The target is an 8-oxo-dGTP diphosphatase from Fusobacteriaceae, or possibly one domain of it. Its site combines strands and loops, where aromatic and aliphatic side chains lie among charged ones.

Target sequence: MKKVIEVVGAILENSNGEIFCAMRPEGKTFPGMWEFPGGKIEHNEEPEKALEREILEELNIYIRTGELFDEVEKEYEKFIINLLCYRCTILDFSGFKLLEHQDFKWVKKEELKNLNWVPTDIPTVDKLMNSL

The starting binder is an antibody Fv: VH: EVQLQQSGPELVKPGASVKISCKASGYTFTKHDINWVKQSPEKSLEWIGEMDPEDGDTTYNQNFKAKATLTVDQSSSTAYMQLKSLTSEDSAVYYCARLFYDEDDYFLTALDVWGTGTTVTVSS VL: DIQMTQSPASLSASVGATVTITCRTSENVVNALAWYQQRQGKSPQLLVYAARNLADGVPSRFSGSGSGTQYSLKINSLQSEDVARYYCQHTFFYPSTFGGGTQLEIK

Binder residues are marked HC (heavy chain) or LC (light chain), numbered sequentially along each chain; all other residues are the target's. Every structure and outcome here is computed rather than measured, and real binding may differ.

Are LC N53R and LC F92W bad news for binding? No, they are predicted to be good news, and this mutant replaces the starting design as the incumbent. LC Arg53 keeps the hydrogen bond to the Gly27 backbone. In CDR-L3, LC Trp92 still lies against target Phe30 but trades Tyr76 for Thr29. Its broader ring may cover this loop better, though neither substitution is tested alone.

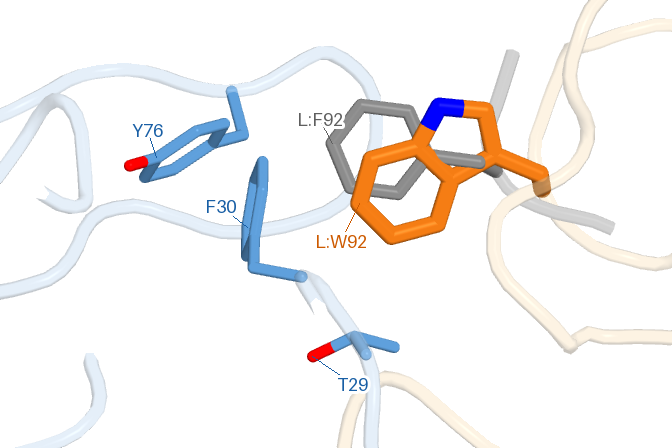
LC F92W beside target Thr29, Phe30 and Tyr76, with the old side chain gray, the new one orange and the target's residues blue. Here and below, any dashes link polar atoms that lie close in one sampled model; the description keeps to bonds found in a majority of the models.

After HC L108R and LC T91S, how well does the binder bind? Probably far less well. HC Leu108 rests on Lys28 and Thr29; arginine hydrogen-bonds to the Gly27 backbone but leaves Thr29 and puts positive charge beside Lys28, a plausible cost. LC Ser91 preserves the backbone hydrogen bond to Lys78.

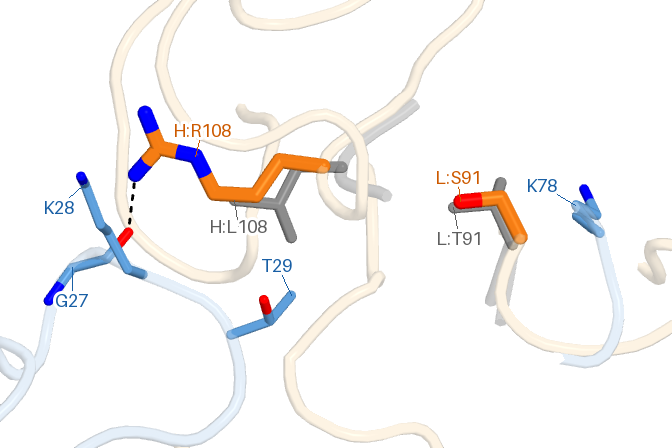
HC L108R and LC T91S with target Gly27, Lys28, Thr29 and Lys78.

Would you expect HC Y101F and LC Y94R to destabilise the complex? Yes, it is likely to be greatly destabilised. HC Phe101 still meets Phe79, and LC Arg94 retains the tyrosine's contacts with Glu77 and Lys78, so the contacts do not explain the drop.

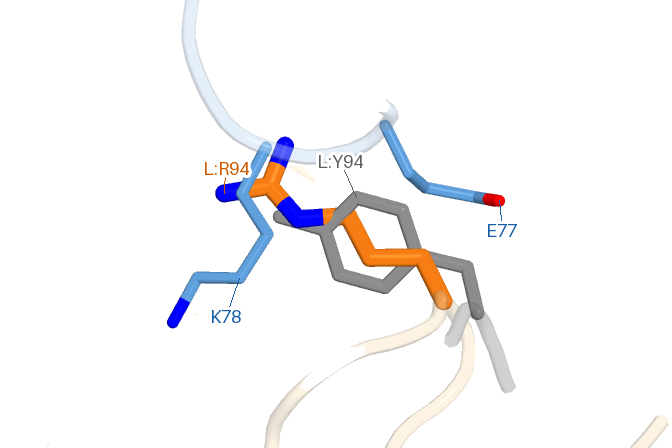
LC Y94R with target Glu77 and Lys78.

Do HC D52G and LC V30K favour binding or disfavour it? The prediction is that they disfavour it. Glycine removes the CDR-H2 salt bridge from HC Asp52 to Lys3, while LC Lys30 adds target Phe30 to valine's contact with Thr29. The lost charge pair or a lysine against an aromatic ring could be responsible.

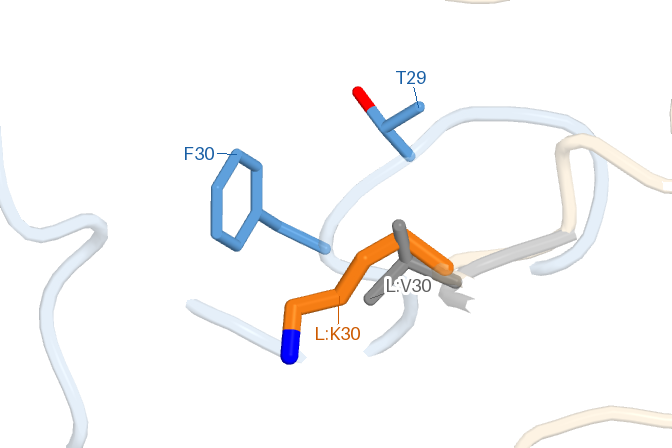
LC V30K with target Thr29 and Phe30.

Is the mutant with HC Y106D, LC T91R and LC Y94W affinity-enhancing, affinity-reducing or neutral? Strongly affinity-reducing, by prediction. HC Asp106 turns a hydrogen bond with Lys40 into a salt bridge, but sets a charge against nonpolar Ile5. LC Arg91 brings like charge close to Lys78, and LC Trp94 keeps the tyrosine's contacts. Either new charge may outweigh the salt bridge.

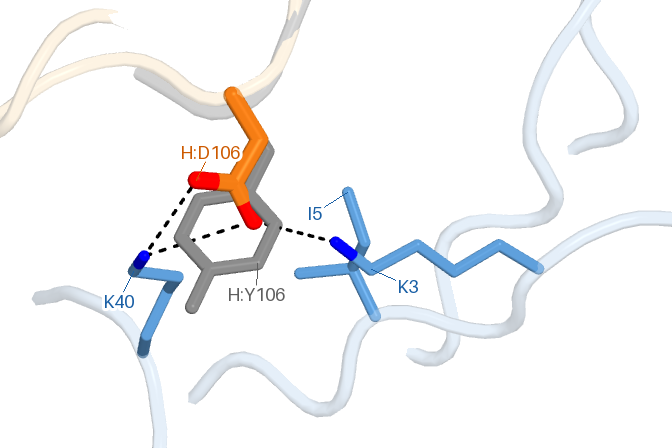
HC Y106D with target Lys3, Ile5 and Lys40.

Is LC V30F bad news for binding? No, it is expected to be good news, and the mutant becomes the incumbent. Valine at this CDR-L1 position reaches only Thr29, whereas phenylalanine also meets target Phe30. Pairing two nonpolar rings probably supplies the gain.

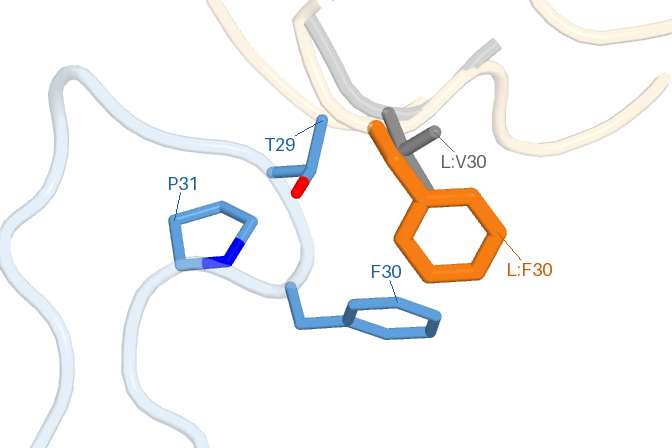
LC V30F with target Thr29, Phe30 and Pro31.

How well does the binder bind with HC L108V and LC A32Q? Probably less well than the incumbent. The shorter HC Val108 loses Lys28 and only grazes Thr29, while LC Gln32 reaches Thr29, which alanine does not. Both salt bridges to Lys3 also disappear, so the cause is uncertain.

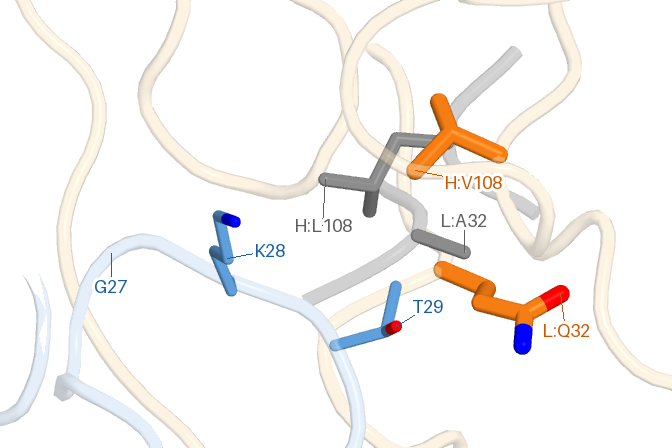
HC L108V and LC A32Q with target Gly27, Lys28 and Thr29.

Should LC Y94R on its own destabilise the complex? Yes, that is the likely result. Arginine keeps the backbone hydrogen bond to Glu77 but no longer rests against that residue, and forms no salt bridge with it. A flat, neutral ring seems to suit the Glu77 and Lys78 side chains better.

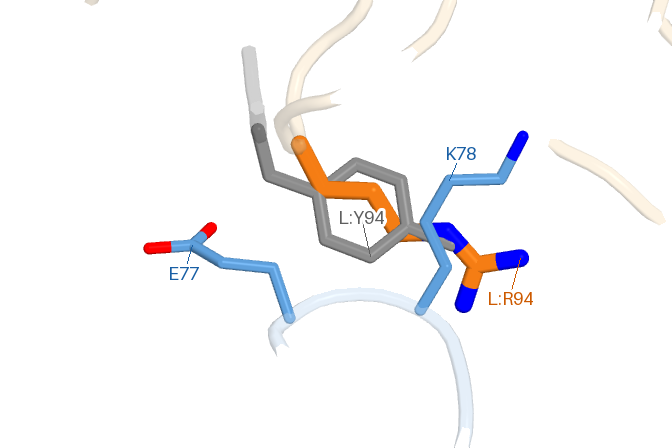
LC Y94R with target Glu77 and Lys78.

Do HC F107P, LC A32Q and LC S96P favour binding or disfavour it? They are predicted to favour it, giving a new incumbent. In CDR-H3, HC Pro107 keeps Phe79 and exchanges Tyr76 and Ile81 for Ile5, while neighbouring HC Tyr106 gains Arg24 and Thr29. LC Gln32 now hydrogen-bonds to Thr29, and LC Pro96 just brushes Lys78. Proline may reshape CDR-H3 helpfully, but no single substitution can take the credit. The gain comes despite losing both Lys3 salt bridges.

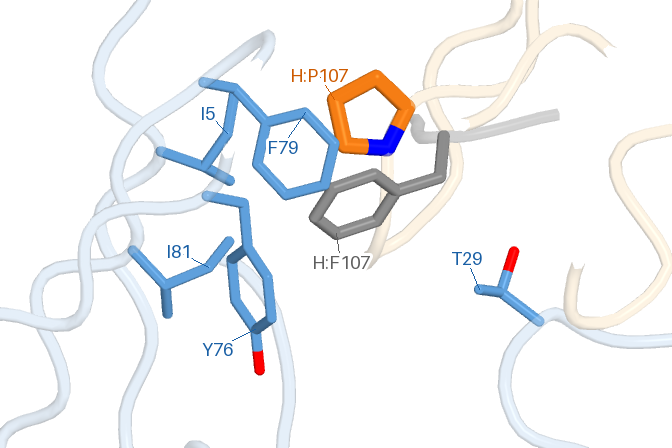
HC F107P with target Ile5, Thr29, Tyr76, Phe79 and Ile81.

How would you classify HC P107N? As sharply affinity-reducing in the prediction. Proline sits against Ile5 and Phe79; with asparagine, the binder cannot be placed reliably. A polar, more flexible residue probably suits neither this nonpolar patch nor the loop's shape.

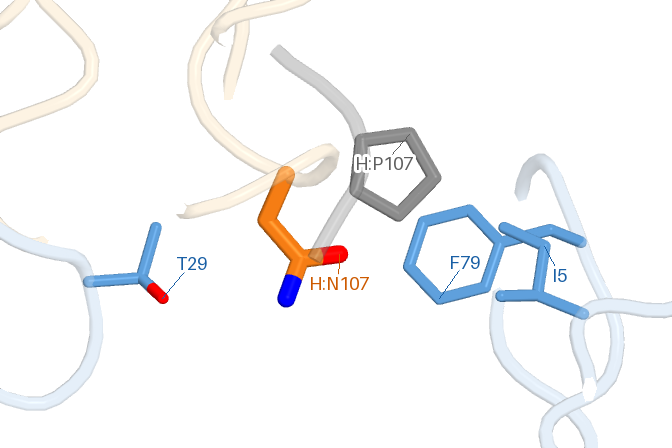
HC P107N with target Ile5, Thr29 and Phe79.

Are LC F30N and LC T91K bad news for binding? Yes, they are predicted to be very bad news. LC Phe30 by now touches target Phe30 and Met33, and the smaller, polar asparagine loses Met33. LC Lys91 keeps its backbone hydrogen bond but, like arginine earlier, puts positive charge near Lys78. Both could contribute.

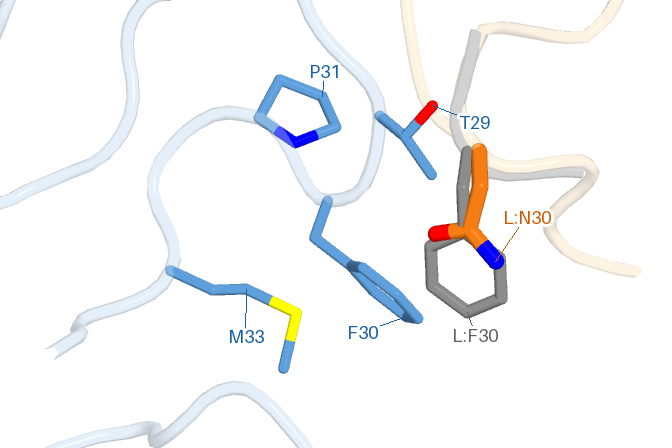
LC F30N with target Thr29, Phe30, Pro31 and Met33.

After HC D57K, HC D105Y and LC R53H, how well does the binder bind? Probably much less well. HC Lys57 touches Met1 but loses aspartate's hydrogen bond to its backbone. HC Tyr105 reaches Val7 and Gly39 and hydrogen-bonds to Arg24 and Glu35, relieving repulsion from Glu35 but giving up the Arg24 salt bridge. LC His53 still bonds to Gly27. The new contacts apparently cannot repay the losses.

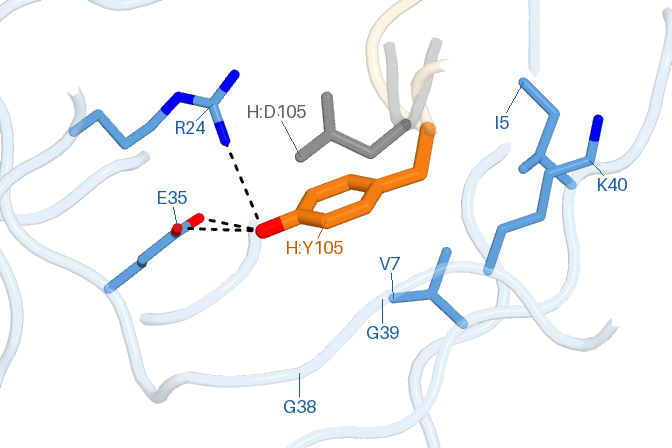
HC D105Y with target Val7, Arg24, Glu35 and Gly39.

Would HC D105Y with LC F30Y be expected to destabilise the complex? Yes, it is probably less stable. HC Tyr105 again meets Val7, Gly39 and Glu35 at the expense of the Arg24 salt bridge. LC Tyr30 keeps phenylalanine's contacts, which points to the lost bridge, although the added hydroxyl could also cost something.

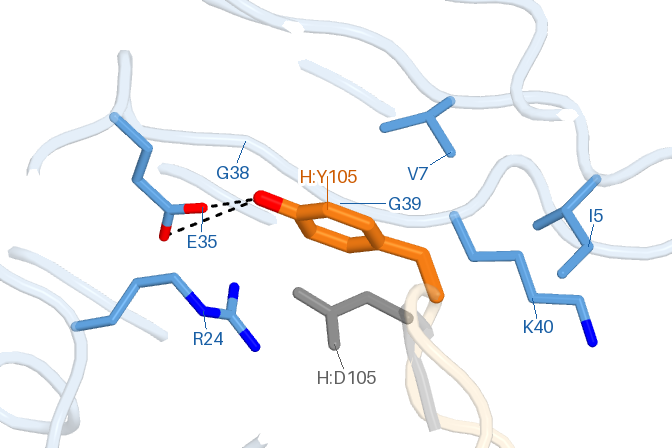
HC D105Y with target Val7, Arg24, Glu35 and Gly39.

Do HC D57V and LC W92E favour binding or disfavour it? They are predicted to disfavour it heavily. HC Val57 loses the Met1 hydrogen bond. In the incumbent, LC Trp92 spans Thr29, Phe30, Tyr76 and Phe79, whereas glutamate holds none of them, and HC Tyr106 loses contacts too. Uncovering this aromatic cluster is plausibly the larger harm.

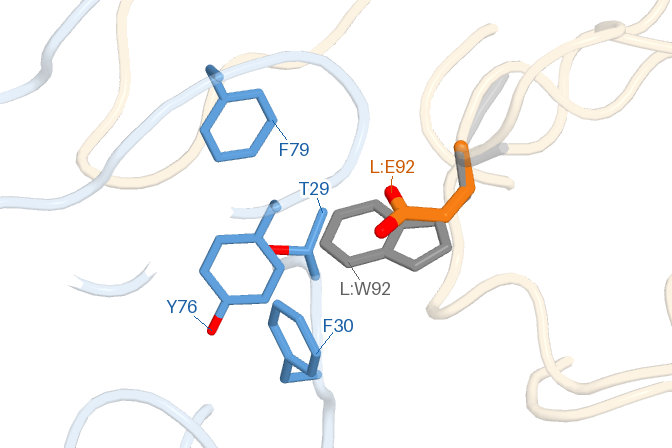
LC W92E with target Thr29, Phe30, Tyr76 and Phe79.

Which affinity class fits the mutant with HC D57G, HC D105Y and HC Y106G? It is predicted to be severely affinity-reducing, and no dependable binding arrangement emerges. The replaced residues provide the Met1 hydrogen bond, the Arg24 salt bridge and the broad footprint of HC Tyr106, which covers Arg24, Thr29, Phe30, Tyr76, Phe79 and Ile81 and hydrogen-bonds to Thr120. Their shares in the loss cannot be separated.

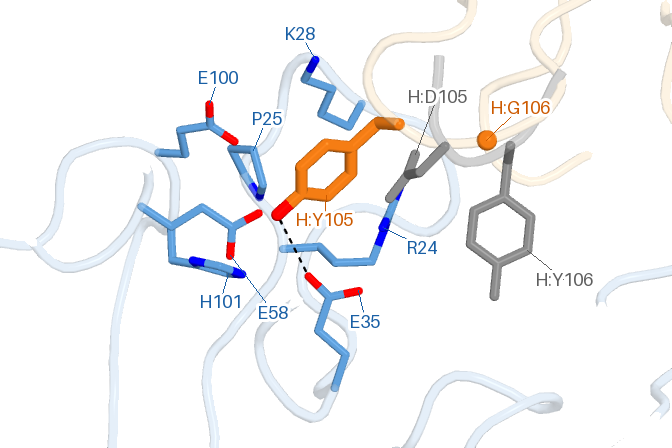
HC D105Y and HC Y106G with target Arg24, Lys28 and Glu35.

The best design overall carries HC F107P and LC V30F, A32Q, N53R, F92W and S96P. It is predicted to bind far better than the start, with a confidently modelled interface.

Final sequence: VH: EVQLQQSGPELVKPGASVKISCKASGYTFTKHDINWVKQSPEKSLEWIGEMDPEDGDTTYNQNFKAKATLTVDQSSSTAYMQLKSLTSEDSAVYYCARLFYDEDDYPLTALDVWGTGTTVTVSS VL: DIQMTQSPASLSASVGATVTITCRTSENVFNQLAWYQQRQGKSPQLLVYAARRLADGVPSRFSGSGSGTQYSLKINSLQSEDVARYYCQHTWFYPPTFGGGTQLEIK

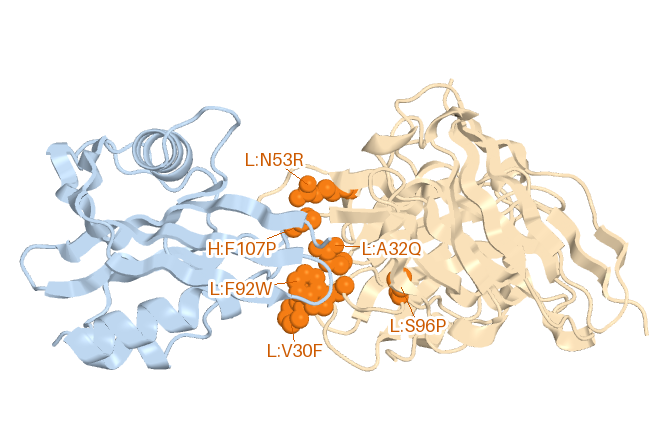
The whole final complex, with the target pale blue, the binder pale orange and side chains that differ from the start as orange spheres.

What does this target want from a binder? The predictions favour large aromatics at HC 106 and LC 92 over the target's Phe30, Tyr76 and Phe79, phenylalanine at LC 30 against target Phe30 and Met33, and proline at HC 107 against Ile5 and Phe79. Tyrosine at LC 94 suits Glu77 and Lys78. Less certainly, since they change only alongside other substitutions, aspartates are favoured at HC 105 for Arg24 and HC 57 for the Met1 backbone, and glutamine at LC 32 for Thr29.

The predictions argue against small polar or charged residues on the nonpolar patch, against positive charge near Lys78 at LC 91 or LC 94, and against trading the Arg24 salt bridge for bulk.